Designing a minibinder against a Roadblock/LAMTOR2 domain

The target is a Roadblock/LAMTOR2 domain-containing protein from Comamonadaceae.

Target sequence: MPDIQDILDQITECPGSAGAVLATADGLLMASAGALHGDVAAAAAASLTQAGQEALAALGQRPWVEQLIWSDTQVWYLTQLHGTHVLLLVCDDHSHAGALRWTARRMALQLEPTLLQL

Starting binder: SSEIKELLRSWYENNKDFMLKQLEKYAETVDEILEVVADYLVFMSREEAKSIISEFKEEYLEEDEDLSPEEIVKKAFEYVEESQ

Structure prediction before any mutation:
Amino acid sequence: MPDIQDILDQITECPGSAGAVLATADGLLMASAGALHGDVAAAAAASLTQAGQEALAALGQRPWVEQLIWSDTQVWYLTQLHGTHVLLLVCDDHSHAGALRWTARRMALQLEPTLLQL
Amino acid sequence: SSEIKELLRSWYENNKDFMLKQLEKYAETVDEILEVVADYLVFMSREEAKSIISEFKEEYLEEDEDLSPEEIVKKAFEYVEESQ
């Protein structure tokens, strides 16, 4: 079985990455890699998850699938995984948003068998 | 529009070297290569990107055509550009 930590450590292959967090949708940190403050990033991922769900529901829309957020200095990629888990990846270089999304998809595919067993 | 096309060309040029390095390490099939292209099209949802790329594959890639990963990626981006 693949180790969750080994999967998240693949963030180091993404140029400019700041880190990755696997968390529950209510903000409990499961694993983190890189320079992110894990508990803080997990809480941020949960806040984005709930805010996105509430905003779309208020407009009668289907649930969100992914979020891509551009700040002054970073790009954030958030996606939902099986059940109530979320995966957040952060990069300090806007030009690598594509690599960030690709890395997240690879991680999600690798994590899914383990998360299905929980 | 011509503005969207220029953004796509710039995006491709800025990302191609890293994308090709990852393809060399991780992608063995045309489908795997095209999944990478779809993920890099951050201007649209991944589902929308996969739909456009699937259309490209069905219409423009012959099963017996011997294209390098770089050629496949370039053609896929050109197809996406023309569909905008």

All structures and binding effects here are computational predictions, not laboratory measurements.

1. Problem: What does A38K do in the binder's second helix? Solution: The mutant is predicted to bind more tightly and becomes the working design. The starting binder has no reliable placement, whereas K38 now hydrogen-bonds to target R101. That bond uses the lysine's backbone, so it leaves the side chain's role unexplained.

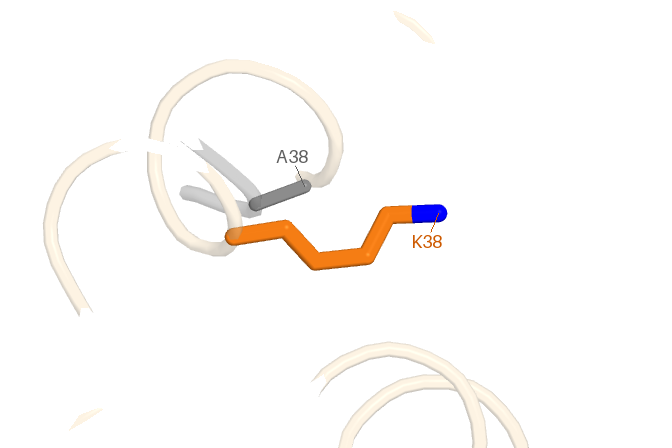
A38K, with no target residue near enough to draw; close-ups show old side chains in gray, new ones in orange and target residues in blue. Dashes in these pictures mark polar contacts in a single prediction; the text follows the consensus of the predictions, so the two can differ.

2. Problem: How does R46H, in the third helix, fare? Solution: It is predicted to bind much more weakly and is dropped. R46 forms a salt bridge with target E66 and packs against it, R101 and R105, despite sharing the arginines' charge. The mutant cannot be placed confidently, perhaps because histidine is shorter and mostly uncharged.

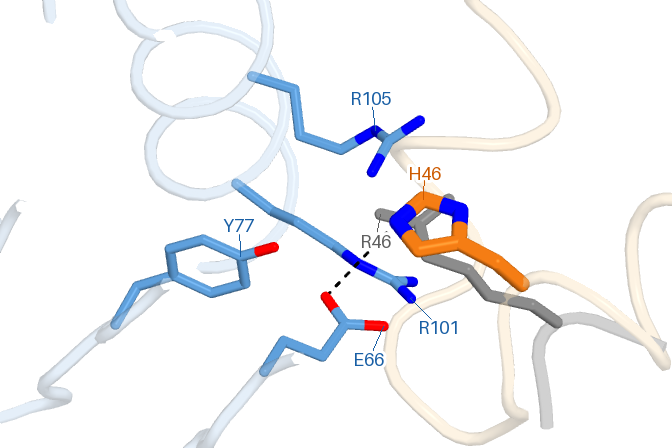
R46H with target E66, R101 and R105.

3. Problem: What follows from W11Q in the first helix? Solution: Much tighter binding is predicted, and this becomes the working design. W11 rests against target A97, while Q11 hydrogen-bonds to the target backbone at S95 and G98. Exposed backbone probably suits an amide better than a bulky ring. Elsewhere, binder D39 gains packing on target R105, while binder Q22 and K25 lose polar contacts.

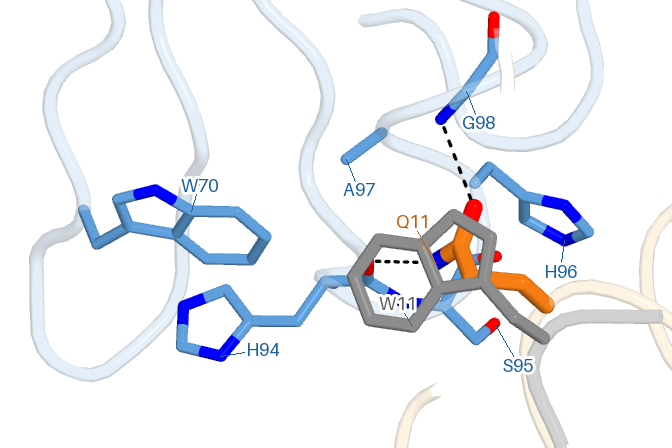
W11Q with target S95, A97 and G98.

4. Problem: What about F18M, further along that helix? Solution: The mutant is predicted to bind far more weakly and is discarded. F18 packs against target E13, C14, P15, A99 and W102, and with methionine no dependable pose emerges. A flat, rigid ring may fill this site better than a flexible chain.

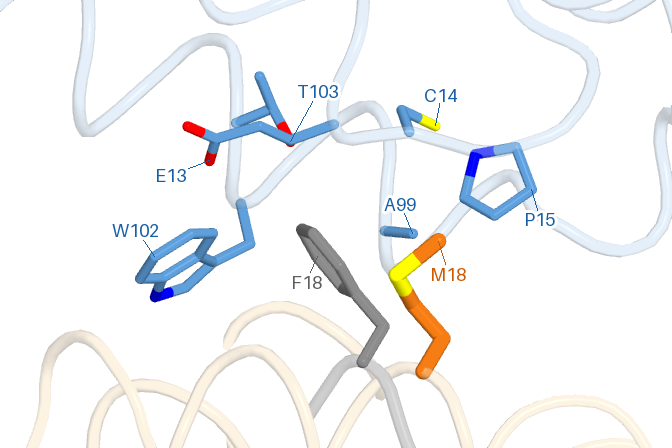
F18M with target E13, C14, P15, A99 and W102.

5. Problem: Does K25M, also in the first helix, matter? Solution: Predicted binding is about the same, so K25 stays. The lysine only grazes target E13 and methionine makes no lasting contact, suggesting that little is at stake.

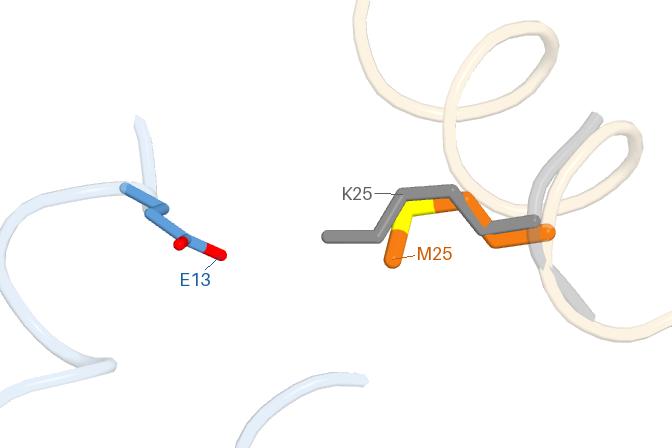
K25M with target E13.

6. Problem: What happens with Y26R+Y40L, in the first and second helices? Solution: The pair is predicted to bind much more weakly and is set aside. Y26 lies against target W102 and R106, and Y40 against target G98, A99 and W102. Removing both rings leaves no reliable pose, though their effects cannot be separated.

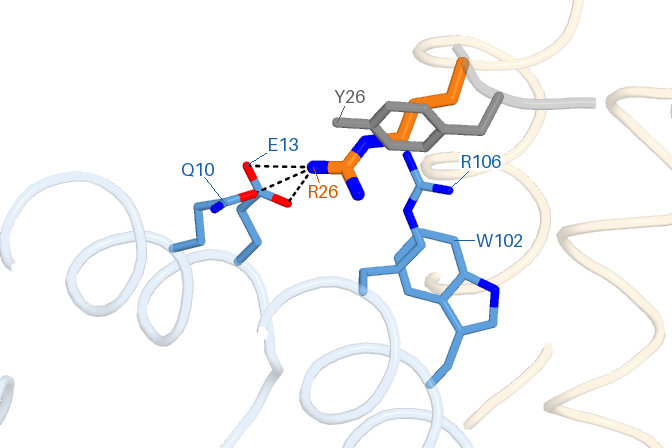
Y26R with target Q10, E13, W102 and R106.

7. Problem: How does F18M+E35Q+V36F, spanning the same two helices, compare? Solution: Far weaker binding is predicted, and none is kept. Q35 packs on target R105, which E35 only brushes, and F36 retains the contact with target W102. M18, however, loses target E13, C14 and W102, and binder N14, N15 and Y40 also lose contacts. Given design 4, F18M is the likely cause.

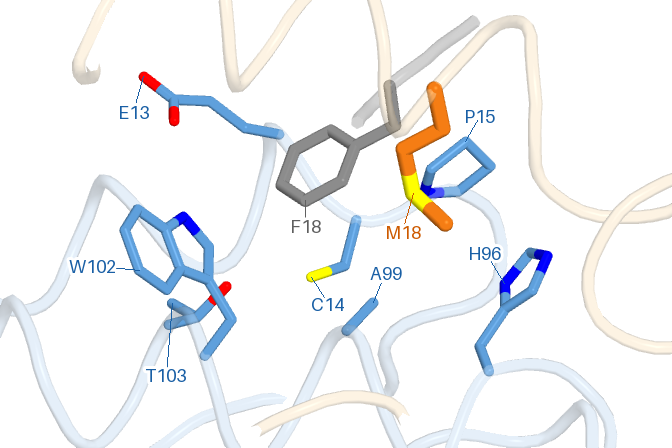
F18M with target E13, C14, P15, H96, A99 and W102.

8. Problem: What does the charge-preserving R46K do? Solution: It is predicted to bind much more weakly, so R46 stays. Lysine keeps the salt bridge to target E66, but loses packing on target R101 and sits near the positive target R105. The salt bridge alone is apparently insufficient.

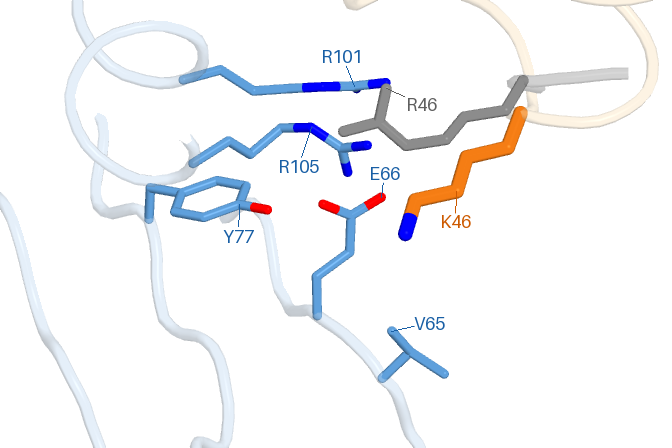
R46K with target E66, R101 and R105.

9. Problem: What is the effect of Q22L in the first helix? Solution: The prediction is much weaker binding, and Q22 remains. Glutamine packs on target W102, while the leucine mutant has no convincing placement. Lost packing is a thin explanation, since leucine generally suits tryptophan; the polar tip may matter.

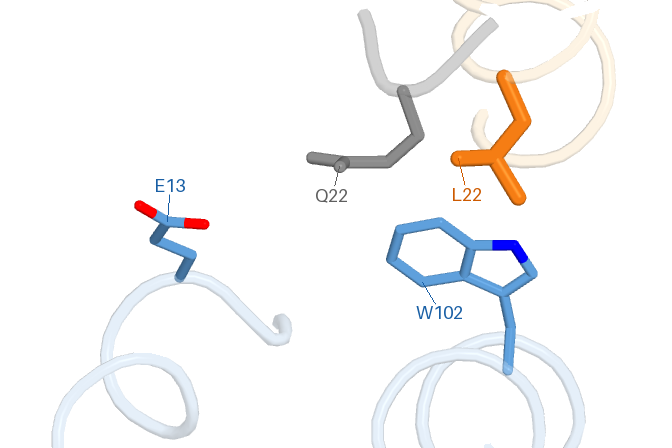
Q22L, overlaid on the earlier design's pose, with target E13 and W102.

10. Problem: What comes of L7F+D39T+R46E, one mutation in each of three helices? Solution: The combination is predicted to bind more tightly and becomes the working design. F7 reaches target W70, where L7 has no steady contact. T39 keeps the backbone hydrogen bond to target R101 and packs on R101 and W102, giving up aspartate's salt bridge to target R105. E46 takes over that bridge, plausibly suiting this arginine-rich patch despite nearby target E66. Binder N14 also gains a hydrogen bond to target S95. No single mutation can be credited.

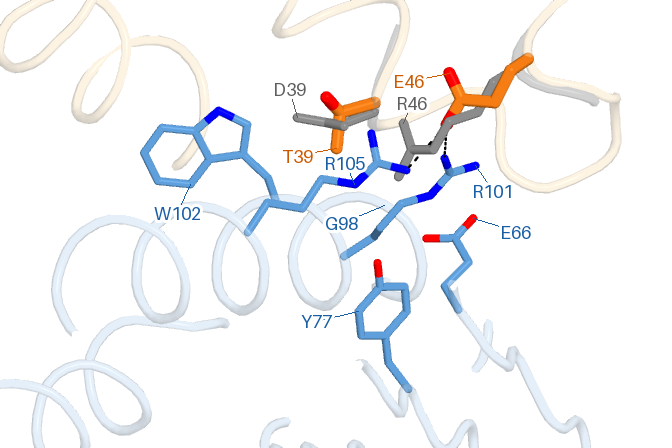
D39T and R46E with target E66, R101, W102 and R105.

11. Problem: How does E46P change things? Solution: It is predicted to bind more weakly, and E46 stays. Proline makes no persistent target contact, so the salt bridge to target R105 goes, along with the repulsion from target E66. The lost bridge may count for more, and proline may also strain the helix.

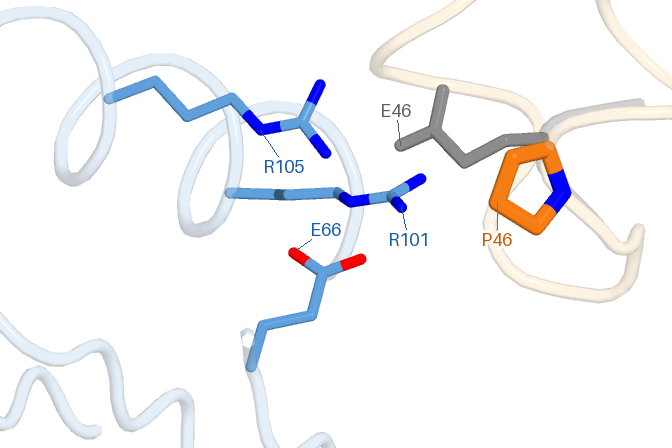
E46P with target E66, R101 and R105.

12. Problem: What about Y40F+V42G, in the second helix and the following loop? Solution: Much weaker binding is predicted, and the pair is dropped. F40 keeps tyrosine's packing on target G98 and A99 and adds W102. V42 packs against target L68, W70, A97 and R101, whereas glycine only skims R101. The vacated hydrophobic patch is the likelier cause.

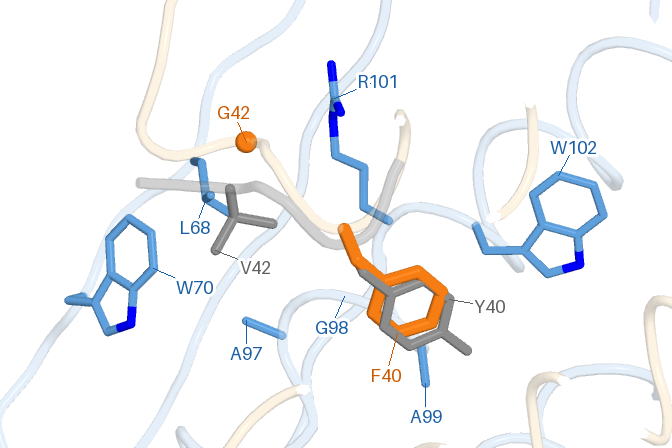
Y40F and V42G with target L68, W70, G98, A99 and R101.

13. Problem: Where does Y26W+T39V+Y40D lead? Solution: This design is predicted to bind far more weakly and is not kept. The original residues cover target G98, A99, R101, W102 and R106, and the mutant has no trustworthy pose. Burying aspartate against G98 and A99 could be costly, but any of the three might be responsible.

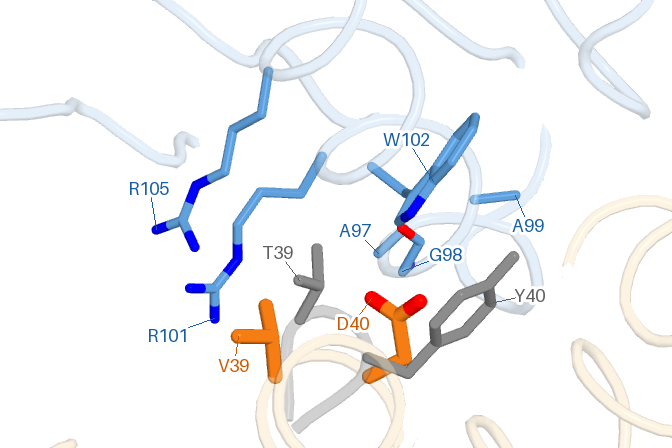
T39V and Y40D, overlaid on the earlier design's pose, with target G98, A99, R101 and W102.

14. Problem: How does Y40N+V42L perform? Solution: It is predicted to bind much more weakly, leaving the working design unchanged. No confident placement remains. Asparagine may cover target G98 and A99 poorly, or leucine may crowd valine's site at target L68 and W70.

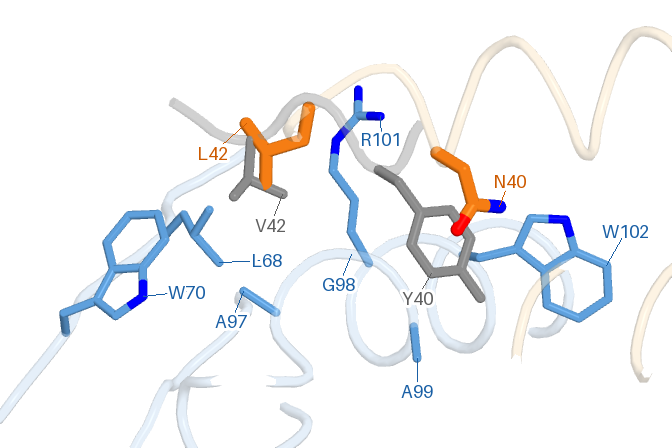
V42L and Y40N with target L68, W70, G98 and A99.

15. Problem: What does Y26E do on its own? Solution: Far weaker binding is predicted, so Y26 stays. Glutamate could in principle pair with target R106, yet the mutant finds no reliable pose. The ring's packing on target W102 and R106 seems to matter more than charge.

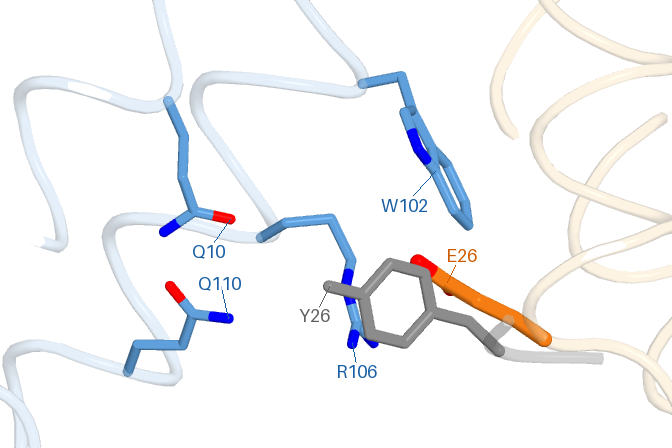
Y26E with target Q10, W102, R106 and Q110.

16. Problem: What is the result of Q11F? Solution: The mutant is predicted to bind much more weakly and is discarded. Phenylalanine cannot make glutamine's hydrogen bonds to the backbone of target S95 and G98, and hardly reaches either. Binder F7, N14 and N15 lose contacts too. As in design 3, the amide appears preferable to a ring.

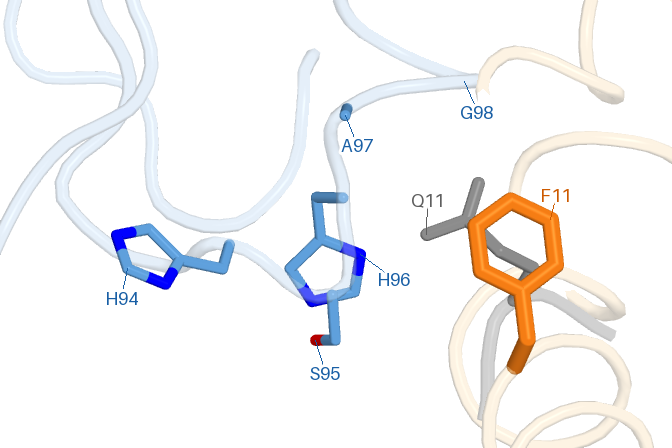
Q11F with target S95, H96 and G98.

17. Problem: How does T39K+E46Q fare? Solution: The prediction is far weaker binding, and neither is kept. The mutant cannot be positioned with confidence. Lysine brings positive charge toward target R101 while glutamine removes the charge paired with target R105, and either could hurt.

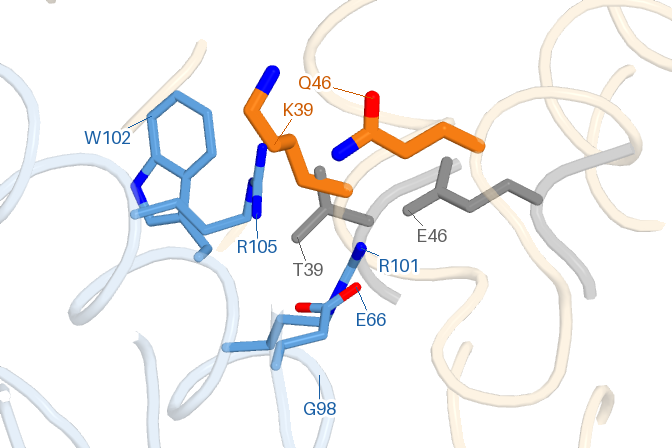
T39K and E46Q with target E66, R101, W102 and R105.

18. Problem: What happens with V36I+Y40F, both in the second helix? Solution: The pair is predicted to bind more tightly and becomes the working design. Their partners are unchanged: target W102 for I36, and target G98 and A99 for F40. Elsewhere, binder Q22 and Y26 gain hydrogen bonds to target E13 and Q10, respectively, and binder E35 packs on W102. The more hydrophobic pair may seat the binder better, though neither mutation is tested alone.

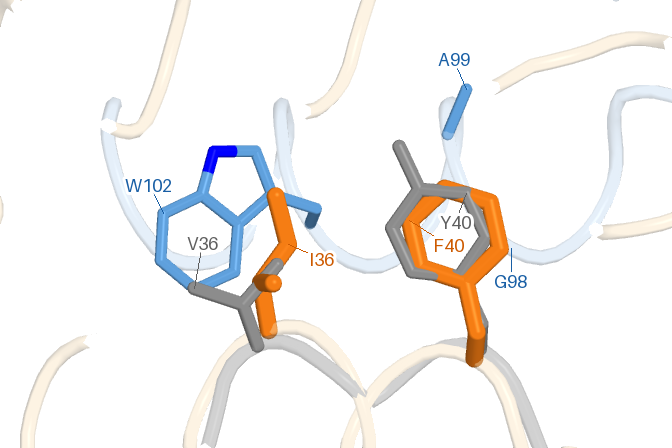
Y40F and V36I with target G98, A99 and W102.

19. Problem: What does F40I do? Solution: It is predicted to bind much more weakly, so F40 stays. Isoleucine packs on target W102 instead of G98 and A99. Binder T39 and F43 gain contacts, but the new hydrogen bonds from Q22 and Y26 vanish. A flat ring probably fits best over those small target residues.

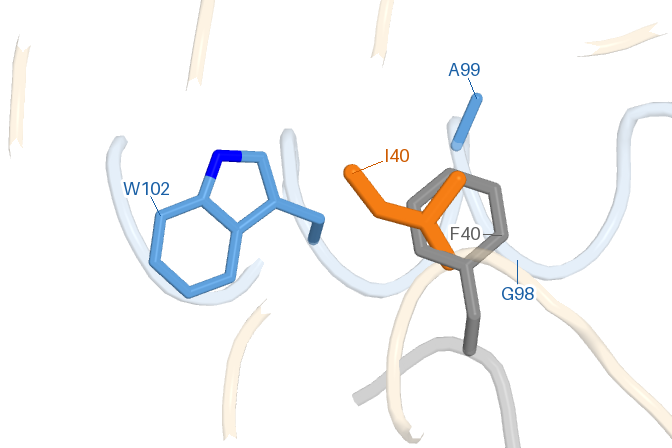
F40I with target G98, A99 and W102.

The best overall is design 18, carrying L7F+W11Q+V36I+A38K+D39T+Y40F+R46E. It has a confidently modelled interface and is predicted to bind much more tightly than the starting binder.

Final binder: SSEIKEFLRSQYENNKDFMLKQLEKYAETVDEILEIVKTFLVFMSEEEAKSIISEFKEEYLEEDEDLSPEEIVKKAFEYVEESQ

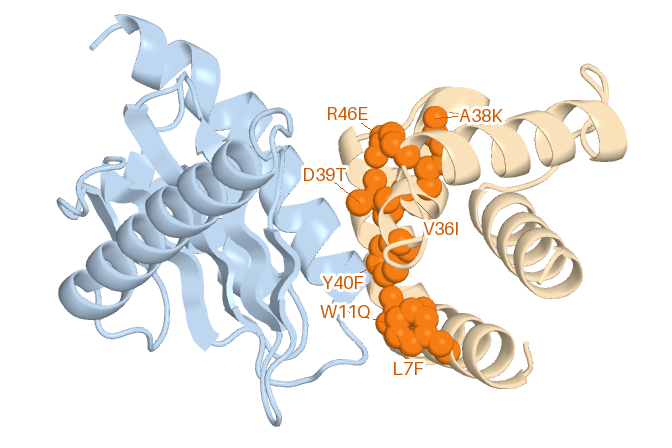
The final complex, with the target in pale blue, the binder in pale orange and side chains that differ from the start as orange spheres.

The predictions favor a binder that surrounds target W102, here using F18, Q22, Y26, E35, I36 and T39. They favor aromatic rings at binder positions 18, 26 and 40, the last lying over target G98 and A99, and a compact hydrophobic residue such as valine at 42, against target L68 and W70.

Around this core, they favor glutamine at binder position 11 for the backbone of target S95 and G98, and at 22 for target E13 and W102. Glutamate at binder position 46 pairs with target R101 and R105 in the final model, although it arrives alongside other mutations. The predictions disfavor rings at binder position 11, non-aromatic replacements at 18, 26 or 40, leucine at 22, and histidine, lysine or proline at 46.